Scientist: A valine in a target loop offers both its side chain and its backbone to our 92-residue minibinder. The target is S-adenosylmethionine decarboxylase proenzyme from the Patescibacteria group.

Its sequence is: MTNFPFFQHYVAKLIFTKEVEINEKLTDQIANSLIKNLRLNVVKQGKHQFTNNGLTKFWILSQSHLVIHSWPENNALHVDLMTCSPIVITSKIIKDCLSIFPINDISVTKLKY

The binder starts as: LSPQQQRELRFLRRQVDKLDAVVAAVIAEDGDDDEDVLELLDIMDEFYDHNKDKGLSKEVMDKLISLIDRLEDWAEKKFGKDFGKHRKRRHR

Predicted structure:
Amino acid sequence: MTNFPFFQHYVAKLIFTKEVEINEKLTDQIANSLIKNLRLNVVKQGKHQFTNNGLTKFWILSQSHLVIHSWPENNALHVDLMTCSPIVITSKIIKDCLSIFPINDISVTKLKY
Amino acid sequence: LSPQQQRELRFLRRQVDKLDAVVAAVIAEDGDDDEDVLELLDIMDEFYDHNKDKGLSKEVMDKLISLIDRLEDWAEKKFGKDFGKHRKRRHR
Repeated sequence: MTNFPFFQHYVAKLIFTKEVEINEKLTDQIANSLIKNLRLNVVKQGKHQFTNNGLTKFWILSQSHLVIHSWPENNALHVDLMTCSPIVITSKIIKDCLSIFPINDISVTKLKY
Repeated sequence: LSPQQQRELRFLRRQVDKLDAVVAAVIAEDGDDDEDVLELLDIMDEFYDHNKDKGLSKEVMDKLISLIDRLEDWAEKKFGKDFGKHRKRRHR
């Protein structure tokens, strides 16, 4: 128990304005804003394109992960960010990183466990 | 300290400096969301607990306690006596 990593785990739902196209470019822009502003270090990335036009992209970070799922039919992205290193992240910091995008509704939740 | 512990101390100091700036910004912007402030306090408590038994620096850990106290005192004035009533306070 005392050797358990310090980690923070956030999930977010982003609903964009209806004129926004939900695609890989937008997904990358969201990810890059988080990675840049939170000073995360990418080790590996990958993706899977589903037949229903949904996309999942993942970034393996130094002791962390970022996963984004797209739901174009709902104008939405789902973001899953987990860091194992003891870096300072808050729900407000995440919202601020994303404030430059045309998001109509944003919900960020820190998971407790 | 060992070389590994010296690296950990530099990282700890950087994170506490980042928290100092975040606390200062919350207070200067007169933040109005008590749930965001509670979350920040919970994060600071968890970060303290993670580092308290590592023996890296009393000075840095004392600074972290003072940041927690400063934010708690401000938040009580801002949001009232019932702010954080379910949250365990550190010693003053």

How do they meet?

Colleague: The binder's first helix lies along the target loop carrying that valine, Val88, while its second reaches the target's Phe6, Thr90, Ser91 and Lys110. Structures and outcomes alike are computed rather than measured, with each change in binding reflecting how a prediction scores the variant's interface.

Scientist: What happens on changing the binder's glutamate 39 to valine?

Colleague: The variant is inferior by the score. Glu39, on the second helix, hydrogen bonds to the side chain and backbone of the target's Ser91 and rests against its Lys110. Valine's side chain cannot make those bonds, which may be why no reliable pose emerges.

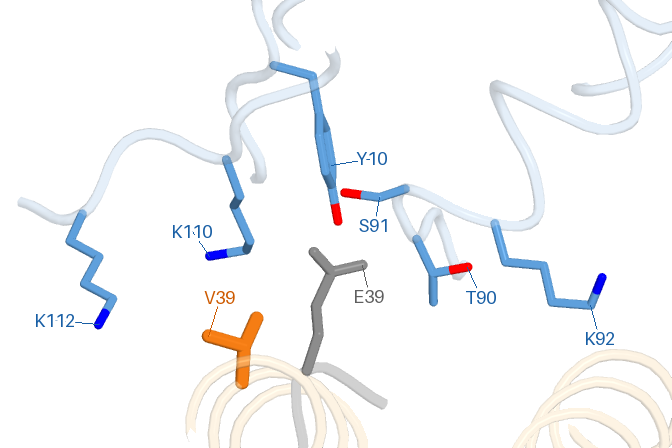
Glutamate 39 to valine near the target's Ser91 and Lys110, with the old side chain gray, the new one orange and target residues blue. These views use one predicted model apiece and draw its polar contacts as dashes; only those that persist from model to model count as bonds in the text.

Scientist: And glutamate 39 to histidine?

Colleague: That is predicted to bind far more weakly, again without a dependable pose. Histidine can form hydrogen bonds, so polarity alone seems insufficient. The target's Ser91 probably suits glutamate's reach and negative charge. The start remains the running best.

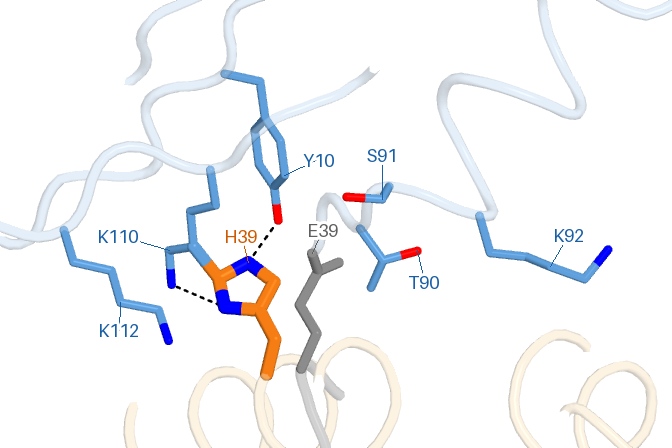
Glutamate 39 to histidine beside the target's Ser91 and Lys110.

Scientist: What about lysine 18 to serine, on the first helix?

Colleague: It is far superior by the score and becomes the running best. Like lysine, serine touches the target's Val88 and hydrogen bonds to its backbone. Nearby, the binder's Phe11 gains the target's Cys84 and Ser85, binder Arg14 meets target Pro86, and binder Gln15 leaves target Ile87. The shorter side chain may let the helix settle against the loop.

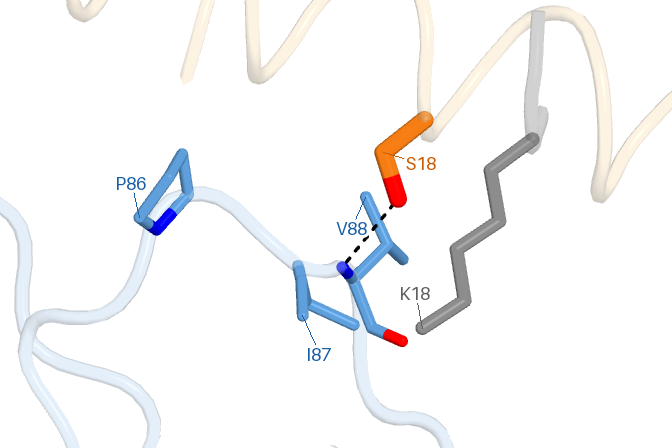
Lysine 18 to serine with the target's Pro86, Ile87 and Val88.

Scientist: How does glutamate 46 to tyrosine fare, on the second helix?

Colleague: Predicted binding is far weaker. Glu46 lies against the target's Phe6 and forms salt bridges with its Lys110 and Lys112. With tyrosine, the binder's placement is uncertain. A bulky, neutral ring is plausibly a poor fit beside those lysines.

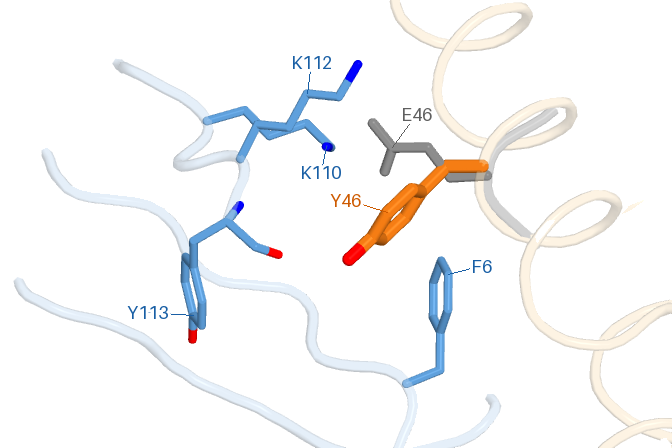
Glutamate 46 to tyrosine, laid onto the earlier pose, near the target's Phe6, Lys110 and Lys112.

Scientist: And glutamate 8 to glutamine, early in the first helix?

Colleague: The score is about level, so the substitution is not kept. Glu8 only grazes the target's Thr2 and Asn3. Glutamine's amide hydrogen bonds to that asparagine, but a bond so near a chain end may be worth little.

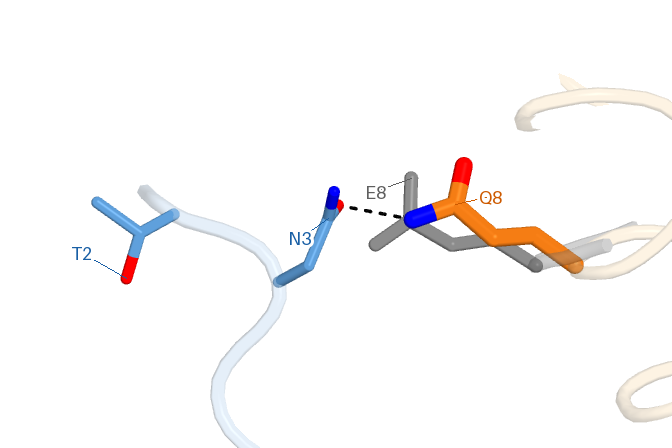
Glutamate 8 to glutamine beside the target's Thr2 and Asn3.

Scientist: What does aspartate 36 to tryptophan do?

Colleague: It makes the variant far inferior by the score. Asp36, on the second helix, sits against the target's Lys92, and tryptophan leaves no trustworthy pose. Added bulk or lost negative charge could be responsible.

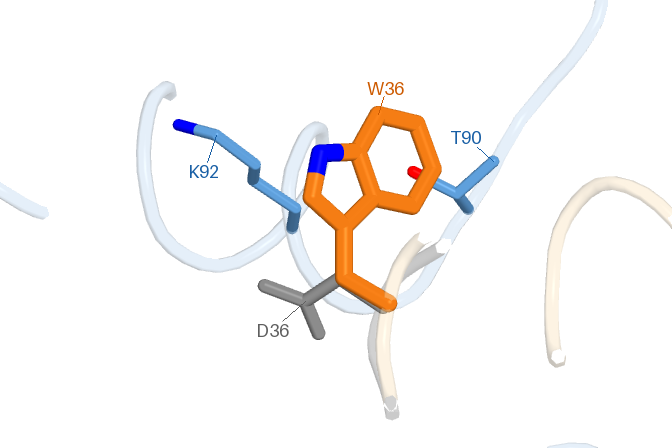
Aspartate 36 to tryptophan near the target's Thr90 and Lys92.

Scientist: Suppose we change arginine 14 to glutamate?

Colleague: Predicted binding is essentially unchanged, and arginine stays. Either residue leans from the first helix onto the target's Pro86. That contact probably uses the carbon stem of the side chain, making the charge at its tip unimportant.

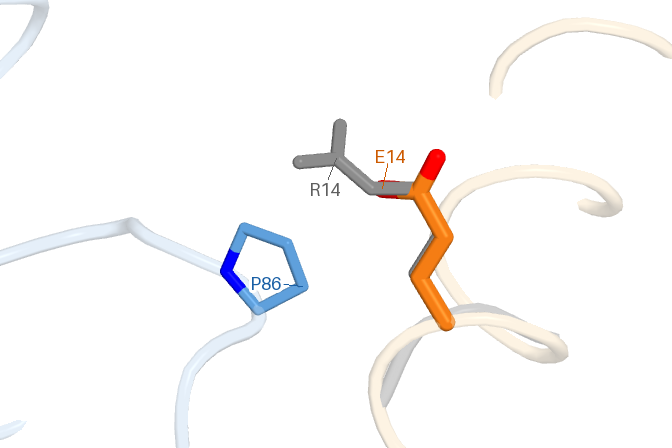
Arginine 14 to glutamate beside the target's Pro86.

Scientist: What about combining arginine 10 to lysine, arginine 14 to lysine, aspartate 17 to glutamate and histidine 50 to arginine?

Colleague: They roughly tie with the running best by the score, and none is kept. On the first helix, positions 10 and 17 make no lasting contact either way, and Lys14 still meets the target's Pro86. On the second, Arg50 preserves histidine's hydrogen bond to the target's Phe4 backbone and its contact with Phe6. Binder Phe47 gains target Val88, while binder Phe11 loses target Cys84 and binder Glu46 loses its bridge to target Lys112.

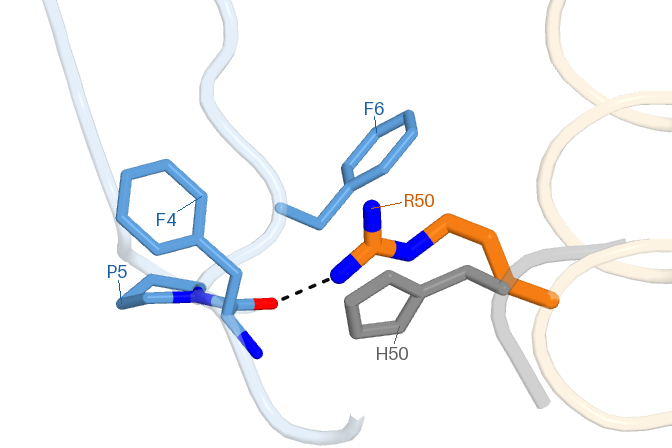
Histidine 50 to arginine with the target's Phe4, Pro5 and Phe6.

Scientist: And glutamate 29 to glutamine, glutamate 39 to tyrosine, isoleucine 43 to phenylalanine and phenylalanine 47 to tyrosine?

Colleague: This variant is predicted to bind far more weakly and has no reliable pose. In the running best, Glu29 forms a salt bridge with the target's Lys92, Glu39 bonds to its Ser91, Ile43 covers its Thr90 and Lys110, and Phe47 meets its Phe6. Losing Glu39 is a plausible cause, given the single substitutions there, but the effects cannot be separated.

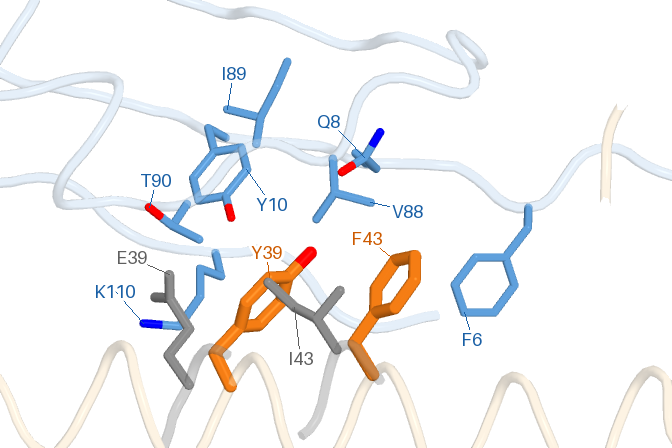
Glutamate 39 to tyrosine and isoleucine 43 to phenylalanine near the target's Tyr10, Thr90 and Lys110.

Scientist: How about glutamate 46 to aspartate?

Colleague: The score hardly moves, so the running best stands. Aspartate keeps the contact with the target's Phe6 and the salt bridges to its Lys110 and Lys112, though it stops packing against the latter. The binder's Arg90 also comes near that lysine's like charge. Unlike tyrosine, a shorter acid seems to serve.

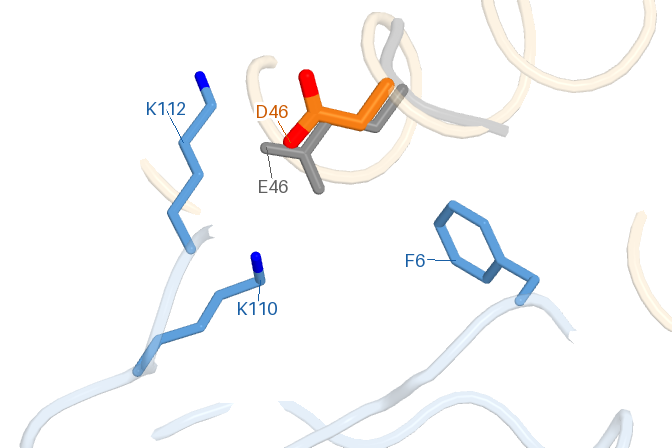
Glutamate 46 to aspartate with the target's Phe6, Lys110 and Lys112.

Scientist: What comes of glutamine 4 to lysine?

Colleague: It is predicted to bind about as tightly and is not carried forward. Gln4, near the start of the first helix, brushes the target's Asn3, whereas lysine donates a hydrogen bond to it. Competition from water may cancel any benefit.

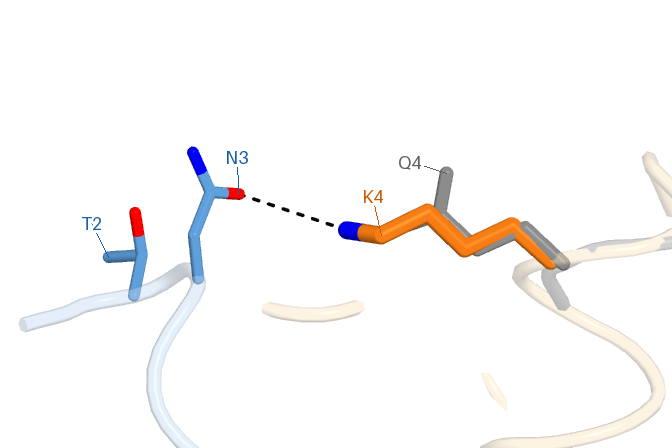
Glutamine 4 to lysine beside the target's Thr2 and Asn3.

Scientist: What about phenylalanine 11 to valine, serine 18 to tyrosine, leucine 19 to valine and leucine 40 to asparagine?

Colleague: Together they are far inferior by the score, with no dependable pose. Beforehand, the binder's Phe11 spans the target's Cys84 to Pro86, Ser18 and Leu19 meet the target's Val88, and Leu40 skims its Thr90. Removing a broad ring at 11 while crowding position 18 could unseat the first helix, though no substitution is isolated.

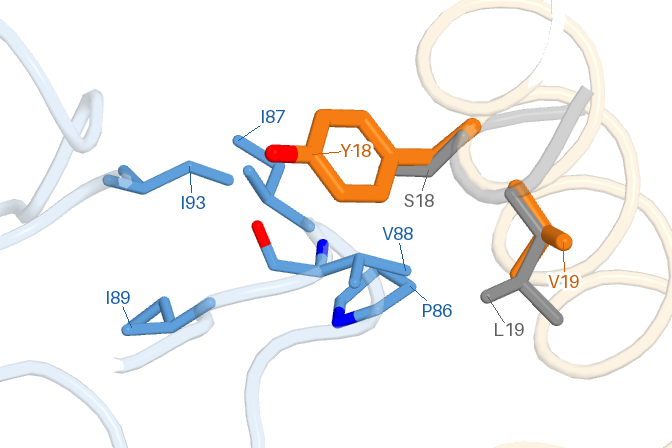
Serine 18 to tyrosine and leucine 19 to valine, laid onto the earlier pose, near the target's Ile87 and Val88.

Scientist: And phenylalanine 47 to isoleucine, on the second helix?

Colleague: The variant is predicted to bind more tightly and becomes the running best. Both side chains rest on the target's Phe6. Binder Glu8 gains a hydrogen bond to target Asn3, and binder Val22 loses touch with target Val88. A smaller, branched hydrophobe may fit better, but the contacts do not clearly explain the gain.

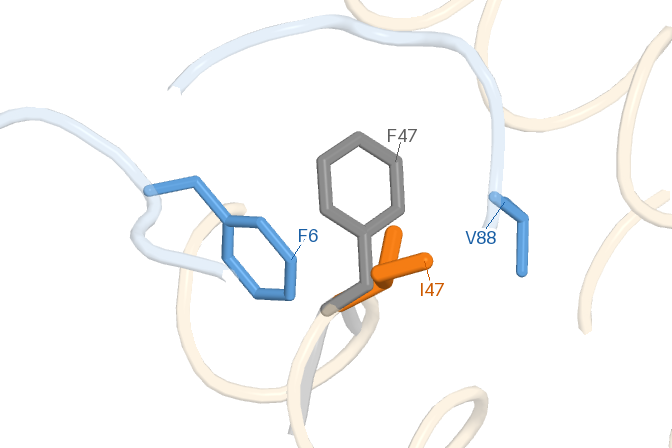
Phenylalanine 47 to isoleucine with the target's Phe6 and Val88.

Scientist: One turn away, what does isoleucine 43 to asparagine do?

Colleague: By the score, it is inferior. Isoleucine lies against the target's Thr90 and Lys110. Asparagine gives up that threonine but hydrogen bonds to the target's Tyr10, Lys110 and Ile89 backbone. Among other shifts, binder Glu39 trades target Lys110 for Tyr10 and Thr90. The new bonds may not repay the cost of stripping water from an amide and losing hydrophobic packing.

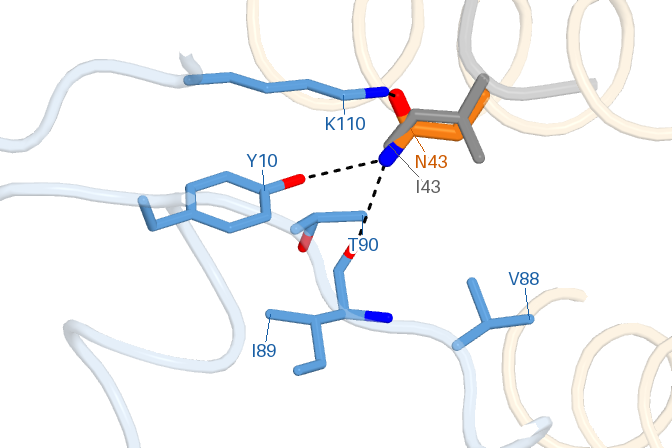
Isoleucine 43 to asparagine among the target's Tyr10, Ile89, Thr90 and Lys110.

Scientist: How do leucine 19 to valine, glycine 31 to tryptophan, glutamate 46 to aspartate and lysine 54 to histidine fare together?

Colleague: The combination is superior by the score, and all four enter the running best. In the binder's loops, Trp31 reaches the target's Lys92, where glycine has no stable contact, and His54 rests on the target's Asn3 in place of lysine's hydrogen bond. Val19 now only grazes the target's Val88, and Asp46 keeps the target's Phe6 but loses the bridge to its Lys110. Binder Leu40 gains target Thr90, while binder Glu29 loses its bridge to target Lys92. Tryptophan's broad face may suit that lysine's carbon chain, but no single substitution can take the credit.

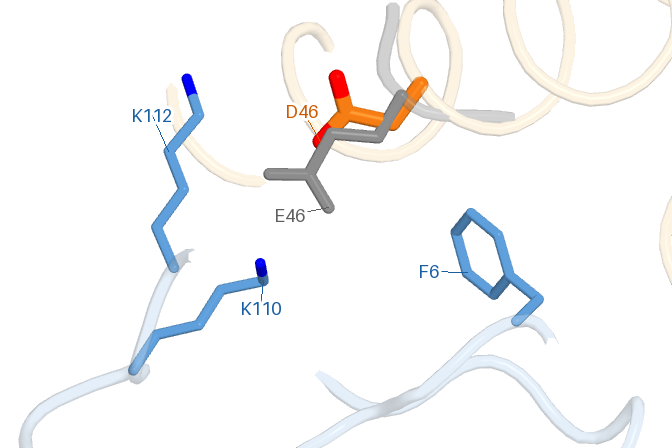
Glutamate 46 to aspartate near the target's Phe6, Lys110 and Lys112.

Scientist: What about tryptophan 31 to tyrosine?

Colleague: Predicted binding is about the same, and tryptophan stays. Either ring lies against the target's Lys92, suggesting that both offer enough surface. Binder Asp46 gains a salt bridge to target Lys112, while binder Leu40 leaves target Thr90.

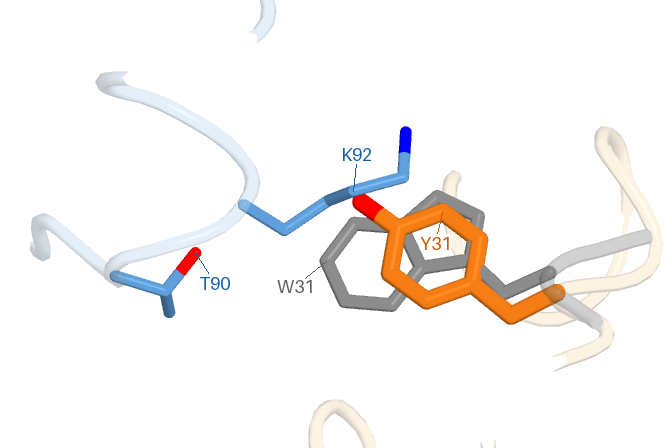
Tryptophan 31 to tyrosine beside the target's Thr90 and Lys92.

Scientist: And phenylalanine 11 to asparagine, serine 18 to tryptophan, valine 22 to phenylalanine and glutamate 39 to histidine?

Colleague: That variant is predicted to bind far more weakly, and its placement is unreliable. The original residues at 11, 18 and 22 line the target's Cys84 to Val88 stretch and its Ile93, while Glu39 holds the target's Ser91. Histidine at 39 is already damaging alone in the starting design, and large rings at 18 and 22 may add crowding.

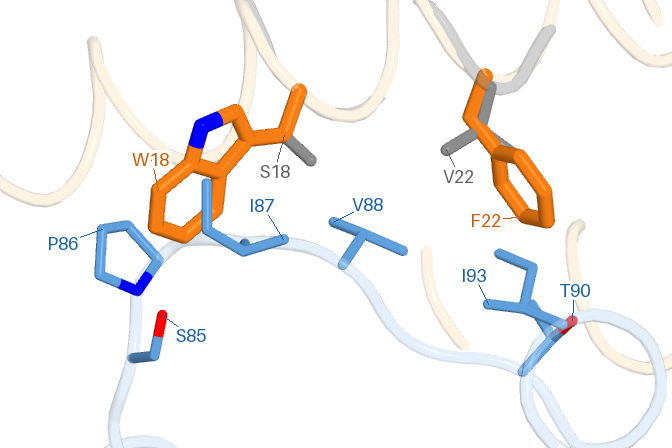
Serine 18 to tryptophan and valine 22 to phenylalanine, laid onto the earlier pose, near the target's Ile87, Val88 and Ile93.

Scientist: Which design is best overall?

Colleague: The one carrying Ser18, Val19, Trp31, Asp46, Ile47 and His54. It is far superior to the start by the score, and its interface is modelled with confidence.

Its sequence is: LSPQQQRELRFLRRQVDSVDAVVAAVIAEDWDDDEDVLELLDIMDDIYDHNKDHGLSKEVMDKLISLIDRLEDWAEKKFGKDFGKHRKRRHR

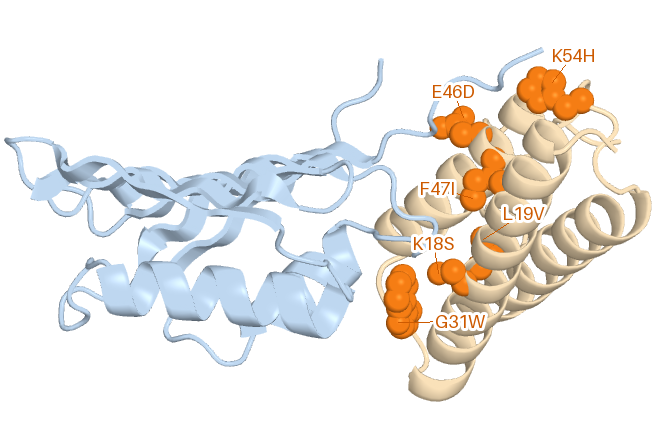
The whole final complex, with the target pale blue, the binder pale orange and side chains that differ from the start as orange spheres.

Scientist: So what does this target want from a binder?

Colleague: On the first helix, the predictions favor a small serine at 18, bonded to the target's Val88 backbone, with Phe11 and Val22 supplying hydrophobic contact on either side. On the second, they favor glutamate at 39 for the target's Ser91, isoleucine at 43 for its Thr90 and Lys110, either acid at 46, and isoleucine at 47 for its Phe6. The target's Lys92 accepts aspartate at binder position 36 and an aromatic ring at 31. Extra hydrogen bonds from positions 4 and 8, or a charge reversal at 14, make little predicted difference. The predictions argue against replacing Glu39, putting a polar amide at 43, or placing large rings at 36, 46 and probably 18.